# Tuning a nanobody against a putative transcriptional regulator

The target is a putative transcriptional regulatory protein from Gammaproteobacteria.

Target sequence: MTQYYFNGCIINQEIIFNANMNELRPLAGDGECISLNAPTARCLLLLLQNCGKVISRDEFLAAVWETRGVVVSQNTFYQNISLLRKSLVKAGLSEDIIITVRQKGFSVAPNTLVISSL

Starting nanobody, numbered sequentially along the chain: QVQLQESGGGLVQAGGSLRLSCAASGSISSVLIEGWYRQAPGKQRELLASIAGDGRTRYADSVKDRFTISRDNAKNTVYLQINSLKPEDTAVYYCNSVGLAEDGEFAAYWGQGTQVTVSS

Here is the predicted structure of the unmutated complex.
Amino acid sequence: MTQYYFNGCIINQEIIFNANMNELRPLAGDGECISLNAPTARCLLLLLQNCGKVISRDEFLAAVWETRGVVVSQNTFYQNISLLRKSLVKAGLSEDIIITVRQKGFSVAPNTLVISSL
Amino acid sequence: QVQLQESGGGLVQAGGSLRLSCAASGSISSVLIEGWYRQAPGKQRELLASIAGDGRTRYADSVKDRFTISRDNAKNTVYLQINSLKPEDTAVYYCNSVGLAEDGEFAAYWGQGTQVTVSS
Repeated sequence: MTQYYFNGCIINQEIIFNANMNELRPLAGDGECISLNAPTARCLLLLLQNCGKVISRDEFLAAVWETRGVVVSQNTFYQNISLLRKSLVKAGLSEDIIITVRQKGFSVAPNTLVISSL
Repeated sequence: QVQLQESGGGLVQAGGSLRLSCAASGSISSVLIEGWYRQAPGKQRELLASIAGDGRTRYADSVKDRFTISRDNAKNTVYLQINSLKPEDTAVYYCNSVGLAEDGEFAAYWGQGTQVTVSS
């Protein structure tokens, strides 16, 4: 049966993040593919590479935008997080894996299983 | 390359049980996660259960009380015990394996499927 290749992450044994294409899809491989905008994909990647850590808004702004010479508003950052959450659900994620840590930032939920090829 | 072969499907009366098997062969040392899915006619393929290399398991809410995934590493075989079967469980059941290729990308493999038919 069909073989399929990607570089990225498997999240909760439910969805695949293809980092080469900035795409999410169900682990089954033949469901709907959800494209992420580059900054949104970079937000996801930052979270997945730092499981168990809280990432502050300023860290996101620096790593995702400012390293590329772009300054954006806080509203733009929060819109990217909101879009990321919606995209994960649309791709087949059953539980929200992005938790807000009041006054500190965002983290990956503690029980999230991430298998990475990055 | 990984080859997967499902077995154990068949016709069973409601309330019955089956044990599905997925034997893996080939480059199996690269496998990171294995799972069971099903697809009923006219429906999307749905994840039922999965098992990671470290033994952690996950189940779909619809089946978590009735289905159990397990692995026998000596036989390179993943099992799905399916109990208290209902006519709604009628589907083709597929096993899946995802492993790491030499270039650092994931490669996904599917079995051919085994039919489970539950009669009332």

Nothing here is tested in a laboratory: the structures and all changes in binding are computed predictions.

## Step 1: S50I/T57N

Both positions lie in the nanobody's CDR2 loop. S50 rests against target Q13, while T57 has no lasting contact with the target. What happens when the serine becomes a larger, hydrophobic isoleucine and the threonine an asparagine?

Result: The pair is expected to reduce affinity greatly, and the starting design stays. The variant cannot be placed reliably on the target. Isoleucine may crowd the polar Q13, but either mutation could be responsible.

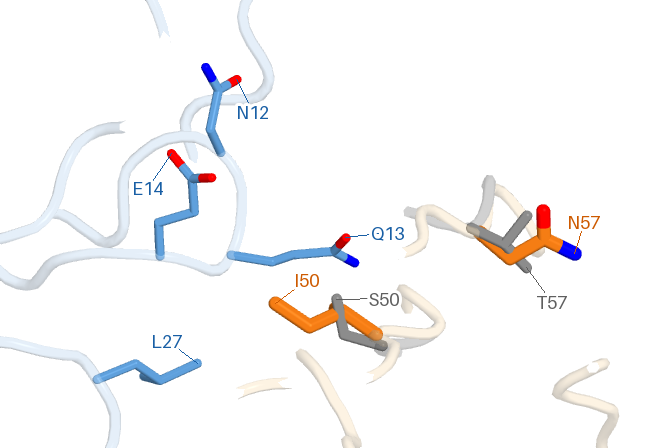
S50I/T57N near target N12, Q13, E14 and L27, with the variant laid onto the earlier pose (old side chains gray, new ones orange, target residues blue). Each close-up shows one of several predicted models, with close polar atoms joined by dashes; the description keeps to bonds found in a majority of the models.

## Step 2: A52T/F106L

In CDR2, A52 only grazes target L113. In CDR3, F106 forms a backbone hydrogen bond with target F6, and its ring lies against F6, G8, C9, I10 and I115 to S117. How do threonine and leucine fare in their places?

Result: A large gain in affinity is predicted, and both mutations are carried forward. L106 keeps the backbone bond and most neighbors, giving up G8 and I10, while T52 makes no stable contact. Nanobody Y109 gains a hydrogen bond to target Y5, though several CDR2 contacts fade. Leucine may let CDR3 sit better, but this step cannot separate the two mutations.

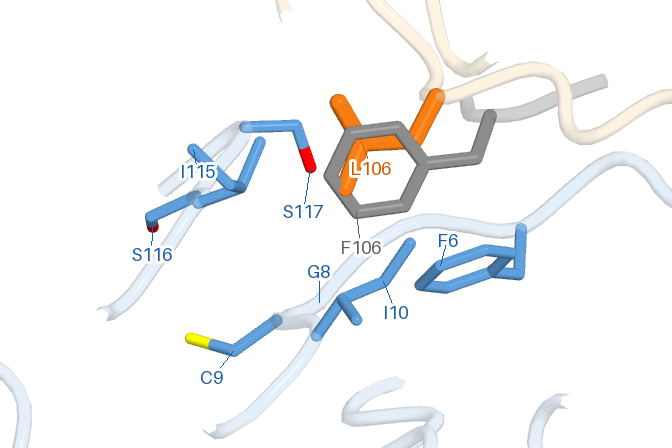
F106L beside target F6, G8, C9, I10 and I115 to S117.

## Step 3: L32V/L106S/Y109F

Nanobody L32, in CDR1, touches target I115, as does L106. Y109, in CDR3, contacts target Q3 and hydrogen-bonds to Y5. What follows from shortening both leucines and removing the tyrosine's hydroxyl?

Result: The trio is predicted to be very harmful and is dropped. No dependable pose emerges. Stripping hydrophobic surface from two residues that meet I115 is a plausible cause, though none of the mutations is isolated.

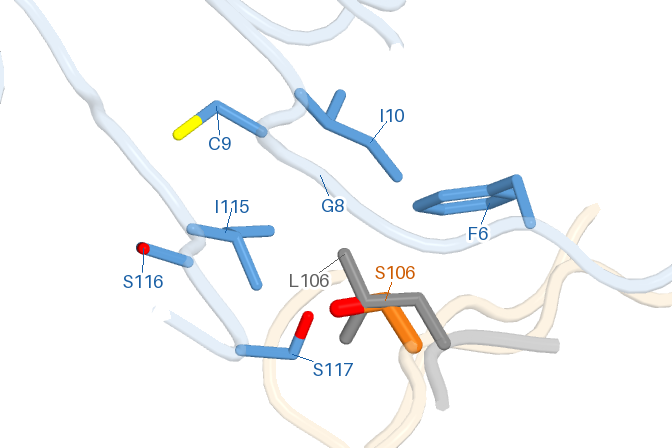
L106S among target F6, C9, I10 and I115 to S117.

## Step 4: L106I/Y109F

Nanobody L106 lies against target F6, C9 and I115 to S117, and Y109 hydrogen-bonds to target Y5. What if the leucine becomes its isomer, isoleucine, while the tyrosine loses its hydroxyl?

Result: Predicted affinity is about the same, so the best design so far stands. I106 keeps the same neighbors and the backbone bond. F109 packs against target Q3 and Y5 without the hydrogen bond, which suggests that the hydroxyl is dispensable here.

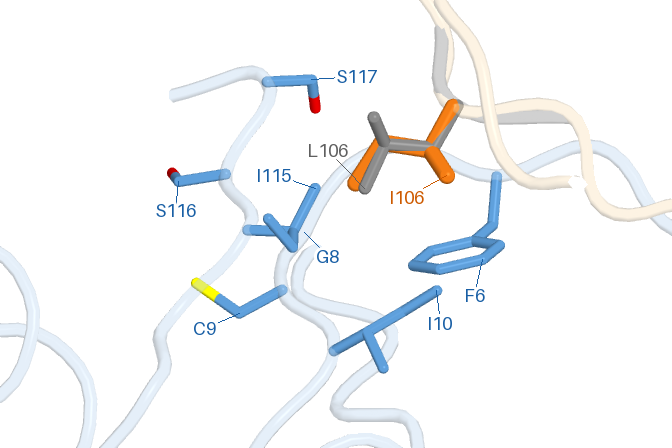
L106I next to target F6, C9 and I115 to S117.

## Step 5: R58K

In CDR2, R58 hydrogen-bonds to the backbone of target N111 and leans on L113. Lysine is also long and positive, but has a smaller charged tip. What does the exchange do?

Result: It is predicted to be harmless but brings no gain, so arginine stays. K58 keeps the L113 contact and loses the hydrogen bond, which therefore seems to contribute little.

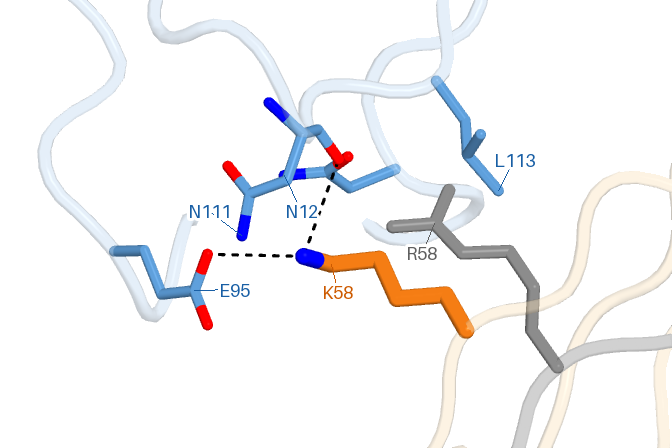
R58K with target N12, E95, N111 and L113.

## Step 6: L106D

Nanobody L106 bonds to target F6 through its backbone and sets its side chain against F6, C9 and I115 to S117. How does aspartate, similarly branched but shorter and negative, behave here?

Result: Affinity is expected to fall sharply, and the mutation is discarded. The model finds no convincing complex. A carboxylate beside F6 and I115 would probably shed water without finding a charged partner, while also giving up leucine's hydrophobic packing.

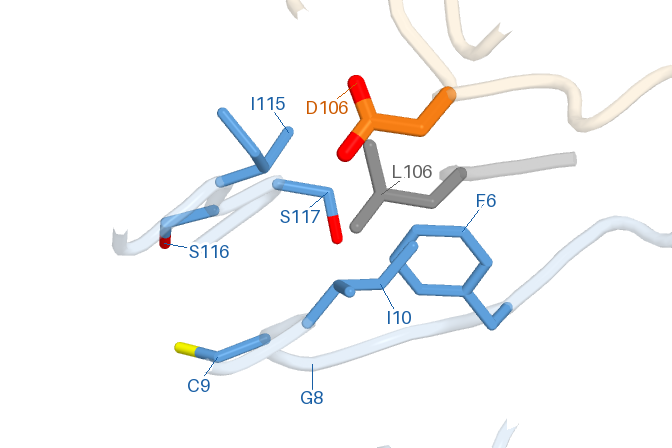
L106D facing target F6, C9, I10 and I115 to S117.

## Step 7: R58M/A107M

Nanobody R58 reaches target N111 and L113, and the methyl group of A107, in CDR3, touches target Y5. What does a flexible, uncharged methionine do at both sites?

Result: This pair is predicted to be strongly harmful and is not kept. With no trustworthy pose, the cause is open: it could be the lost charge at 58, the added bulk at 107, or both.

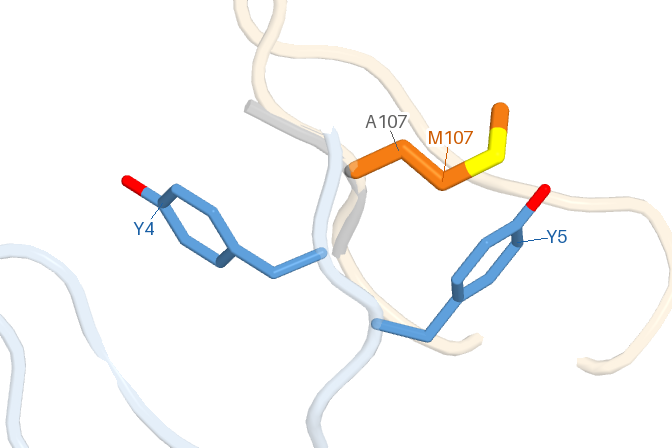
A107M beside target Y4 and Y5.

## Step 8: A101L

Nanobody A101, also in CDR3, is another alanine touching target Y5. What happens when it grows into leucine?

Result: The mutation is expected to enhance affinity, giving a new best design so far. L101 still contacts Y5, and its longer side chain probably covers more of the aromatic ring. The predicted gain comes even though nanobody L106 loses touch with target C9 and Y109 loses its hydrogen bond to Y5.

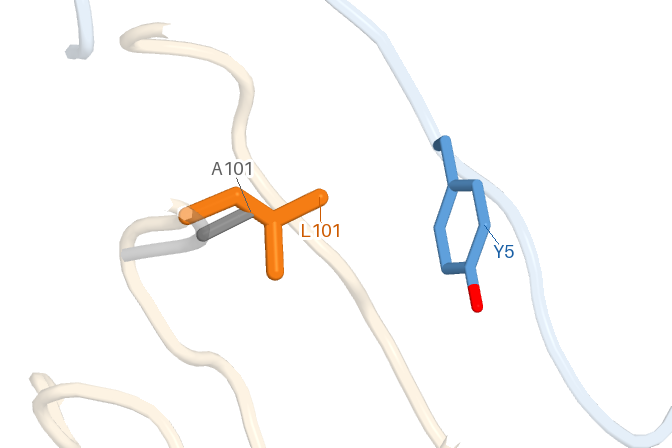
A101L against target Y5.

## Step 9: L106F

Nanobody L106 now packs against target F6, S116 and S117 and retains its backbone bond to F6. What does restoring the original phenylalanine do?

Result: A large loss of affinity is predicted, so leucine remains. F106 keeps the backbone bond and adds contacts with target I10 and I115, while nanobody W110 slips off target T2. More contacts need not mean a better fit: the rigid ring may seat CDR3 less well. This reversal also suggests that F106L contributed to the predicted gain in step 2.

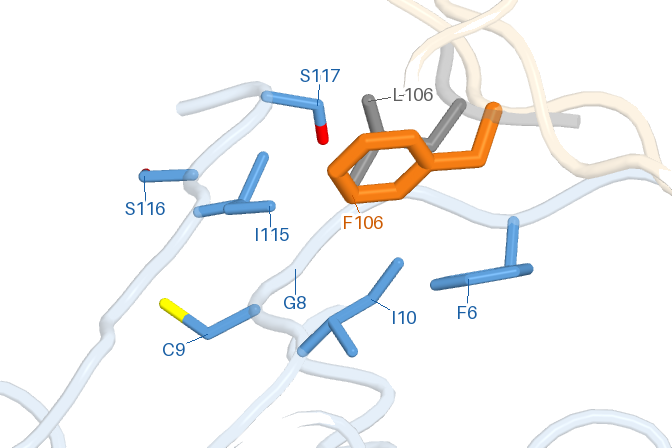
L106F among target F6, I10 and I115 to S117.

## Step 10: A107V

Nanobody A107 touches target Y5 and lies between residues 106 and 108, which bond to the target's backbone. How do valine's extra methyl groups affect it?

Result: A107V is expected to reduce affinity and is set aside. V107 still touches Y5, so the contacts do not explain the difference. Space may be tight where the two backbones pair, which would also fit step 7.

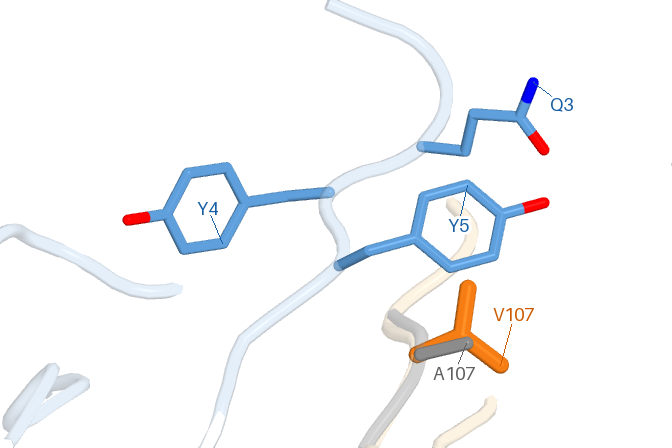
A107V near target Q3, Y4 and Y5.

## Step 11: G35R/L101P/A107F

In CDR1, G35 just brushes target Q13, while L101 and A107 both contact target Y5. What comes of putting arginine, proline and phenylalanine at these respective positions?

Result: The combination is predicted to be very harmful and is abandoned. It yields no reliable pose. Arginine and phenylalanine add considerable bulk, and proline restricts the loop's backbone, so any of them could be the cause.

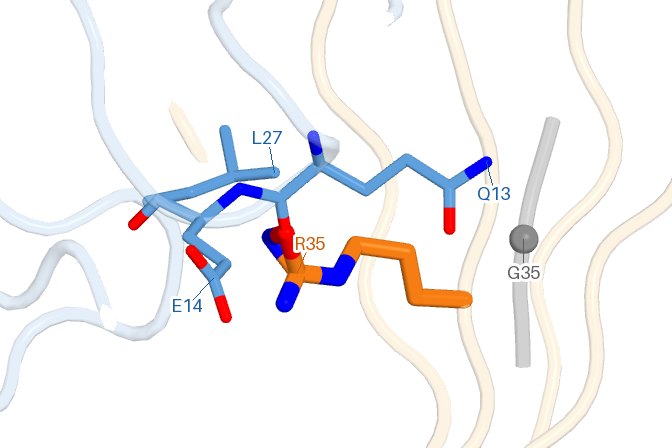
G35R near target Q13, E14 and L27.

## Step 12: V98A/E105F

Within CDR3, V98 packs against target I10 and E105 against target F6. What if the first shrinks to alanine and the second trades its charge for an aromatic ring?

Result: Affinity is expected to drop, and neither mutation is kept. F105 touches both Y5 and F6, and nanobody D103 gains a hydrogen bond to Y5. However, A98 only skims I10 and Q13, and nanobody A107 leaves Y5. Weaker packing on I10 may outweigh the additions, though the two effects cannot be separated.

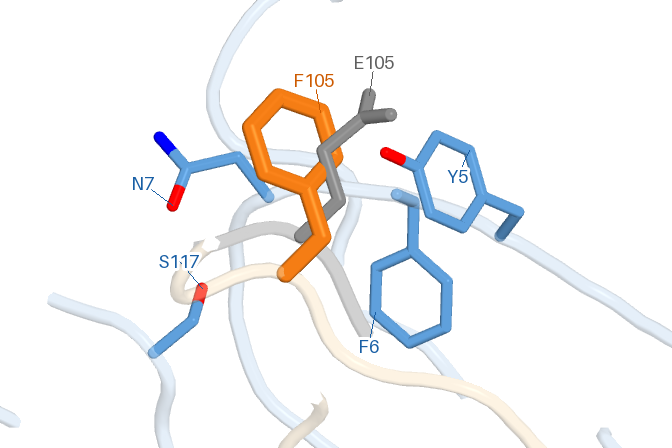
E105F with target Y5, F6, N7 and S117.

## Step 13: L106R/A107L/Y109R

These CDR3 residues follow one target strand: L106 meets F6, A107 meets Y5, and Y109 meets Q3 and Y5. How does this stretch respond to two arginines and a leucine?

Result: The model predicts a steep fall in affinity, leaving the best design so far unchanged. R106 keeps the backbone bond and adds a hydrogen bond to the backbone of target S116. L107 touches Q3 as well as Y5, while R109 loses Y5. Charge beside F6, crowding at 107 and the missing ring at 109 are all possible causes.

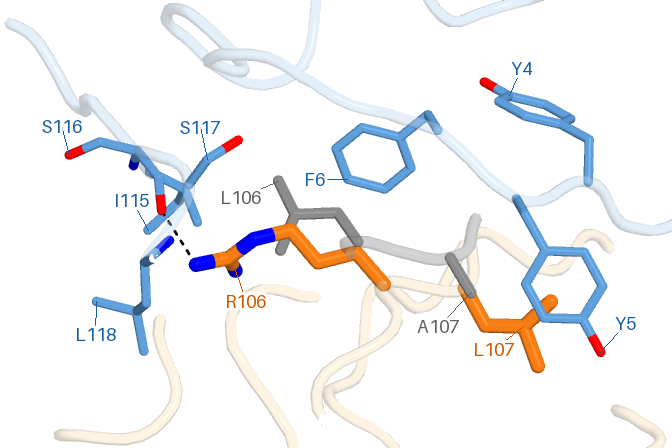
L106R/A107L alongside target Y4, Y5, F6 and I115 to L118.

## Step 14: L101K

Nanobody L101 lies against target Y5. What changes with lysine, whose hydrocarbon chain ends in a positive charge?

Result: The swap is predicted to be harmless, with no clear benefit, and leucine is retained. K101 also packs on Y5. Taken with step 8, this suggests that the position benefits from more side chain than alanine offers, without needing it to be wholly hydrophobic.

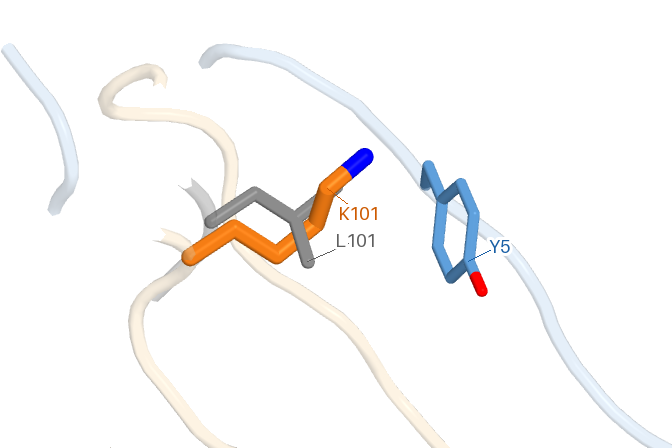
L101K against target Y5.

## Step 15: N96L/E105V/A108L

In CDR3, N96 lies at the edge of contact with target Q13 and L27, E105 touches F6, and A108 forms a backbone hydrogen bond with Y4. What happens when all three become branched hydrophobic residues?

Result: The trio is predicted to be helpful and is carried forward. L108 keeps the backbone bond and now reaches target L27, while L96 and V105 make only glancing contacts. Nanobody L100 also meets target S117, and W110 loses a hydrogen bond to the backbone of L27. The new leucine-to-leucine packing is an attractive explanation, but the gain belongs to the set.

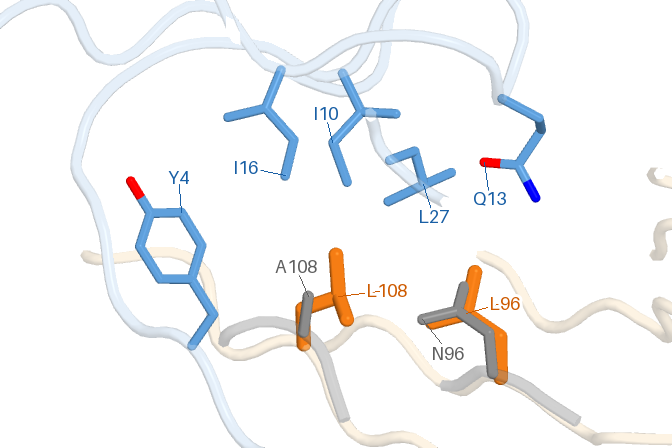
A108L and N96L near target Y4, I10, Q13, I16 and L27.

## Step 16: L108Q

Nanobody L108 pairs with the backbone of target Y4 and packs against L27. How does glutamine, similar in size but polar, compare?

Result: Glutamine is expected to reduce affinity substantially, so L108 stays. The backbone bond survives, but the L27 contact disappears, and nanobody R58 leaves target L113. V105 moves against target Y5 and F6, apparently without compensating. In this pose, position 108 seems to need a hydrophobic side chain to meet L27.

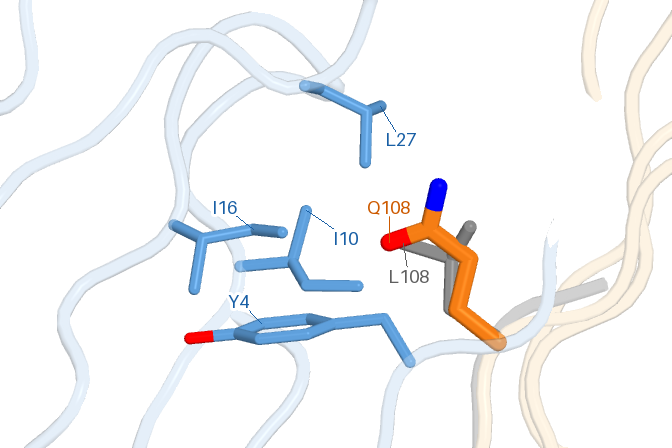
L108Q among target Y4, I10, I16 and L27.

## Step 17: V98T/L106P

Nanobody V98 contacts target I10, and L106 joins target F6 through both backbone and side chain. What is the effect of a polar threonine at 98 and a proline at 106?

Result: The pair is predicted to be highly harmful and goes no further. T98 keeps I10 and gains a hydrogen bond to target Q13, and R58 finds a salt bridge with target E95. P106 touches F6 and I10, but the backbone bonds from 106 to F6 and from 108 to Y4 both vanish. Proline has no backbone NH to donate, so disrupted strand pairing is the likely cause, although it is not tested alone.

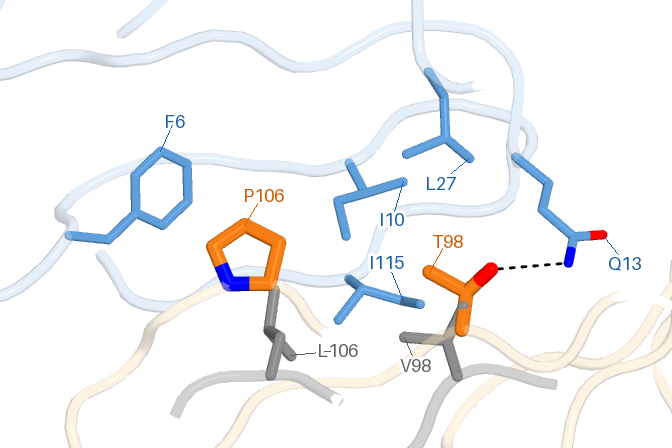
L106P and V98T near target F6, I10, Q13, L27 and I115, with the old binder laid onto the new pose.

## Step 18: R56N/R58K/L108Q

In CDR2, R56 has no persistent target contact, and R58 meets target N111 and L113. In CDR3, L108 meets target Y4 and L27. What do asparagine, lysine and glutamine do together?

Result: Little change in affinity is expected, and the mutations are not adopted. The pose shifts: N56 hydrogen-bonds through its backbone to target Q13, while K58 forms a salt bridge with E14 and bonds to the backbone of N12. Q108 keeps its bond to Y4, packs on I16, and hydrogen-bonds to R25 and the backbone of L27. These new polar partners may explain why glutamine is tolerated here, unlike in step 16.

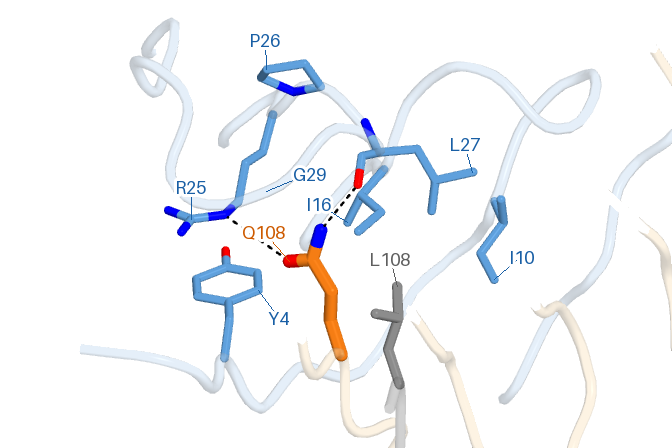
L108Q with target Y4, I16, R25 and L27.

## The final design

The best design overall comes from step 15 and carries A52T/N96L/A101L/E105V/F106L/A108L. Its interface is modelled with confidence, and it is expected to bind much more strongly than the starting nanobody.

Final sequence: QVQLQESGGGLVQAGGSLRLSCAASGSISSVLIEGWYRQAPGKQRELLASITGDGRTRYADSVKDRFTISRDNAKNTVYLQINSLKPEDTAVYYCLSVGLLEDGVLALYWGQGTQVTVSS

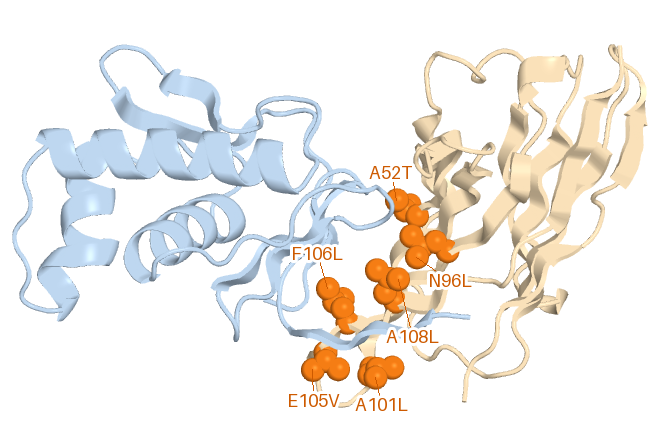
The whole final complex, with the target pale blue, the nanobody pale orange and the side chains that differ from the start as orange spheres.

## What this target wants from a binder

The predictions favor a binder that pairs with the target strand running from T2 to F6. Nanobody positions 106, 108 and 110 make backbone hydrogen bonds to target F6, Y4 and T2, respectively.

Along this stretch, they favor an aliphatic residue at 106 (leucine, with isoleucine apparently comparable), a small alanine at 107, and leucine at 108 to reach target L27. Target Y5 is well served by leucine or lysine at 101 and by tyrosine or phenylalanine at 109. At 58, arginine and lysine do about equally well against target L113. The final design also keeps V98 on target I10, L32 and I33 on I115, and framework contacts around Q13 and A28, though their individual contributions are not established.

The predictions argue against phenylalanine or aspartate at 106, valine at 107, and glutamine at 108 unless it finds polar partners. Serine, arginine or proline at 106 and larger residues at 107 also look risky, though they appear only in combinations. Overall, the predictions favor intact backbone pairing and well-fitted side chains over simply adding contacts.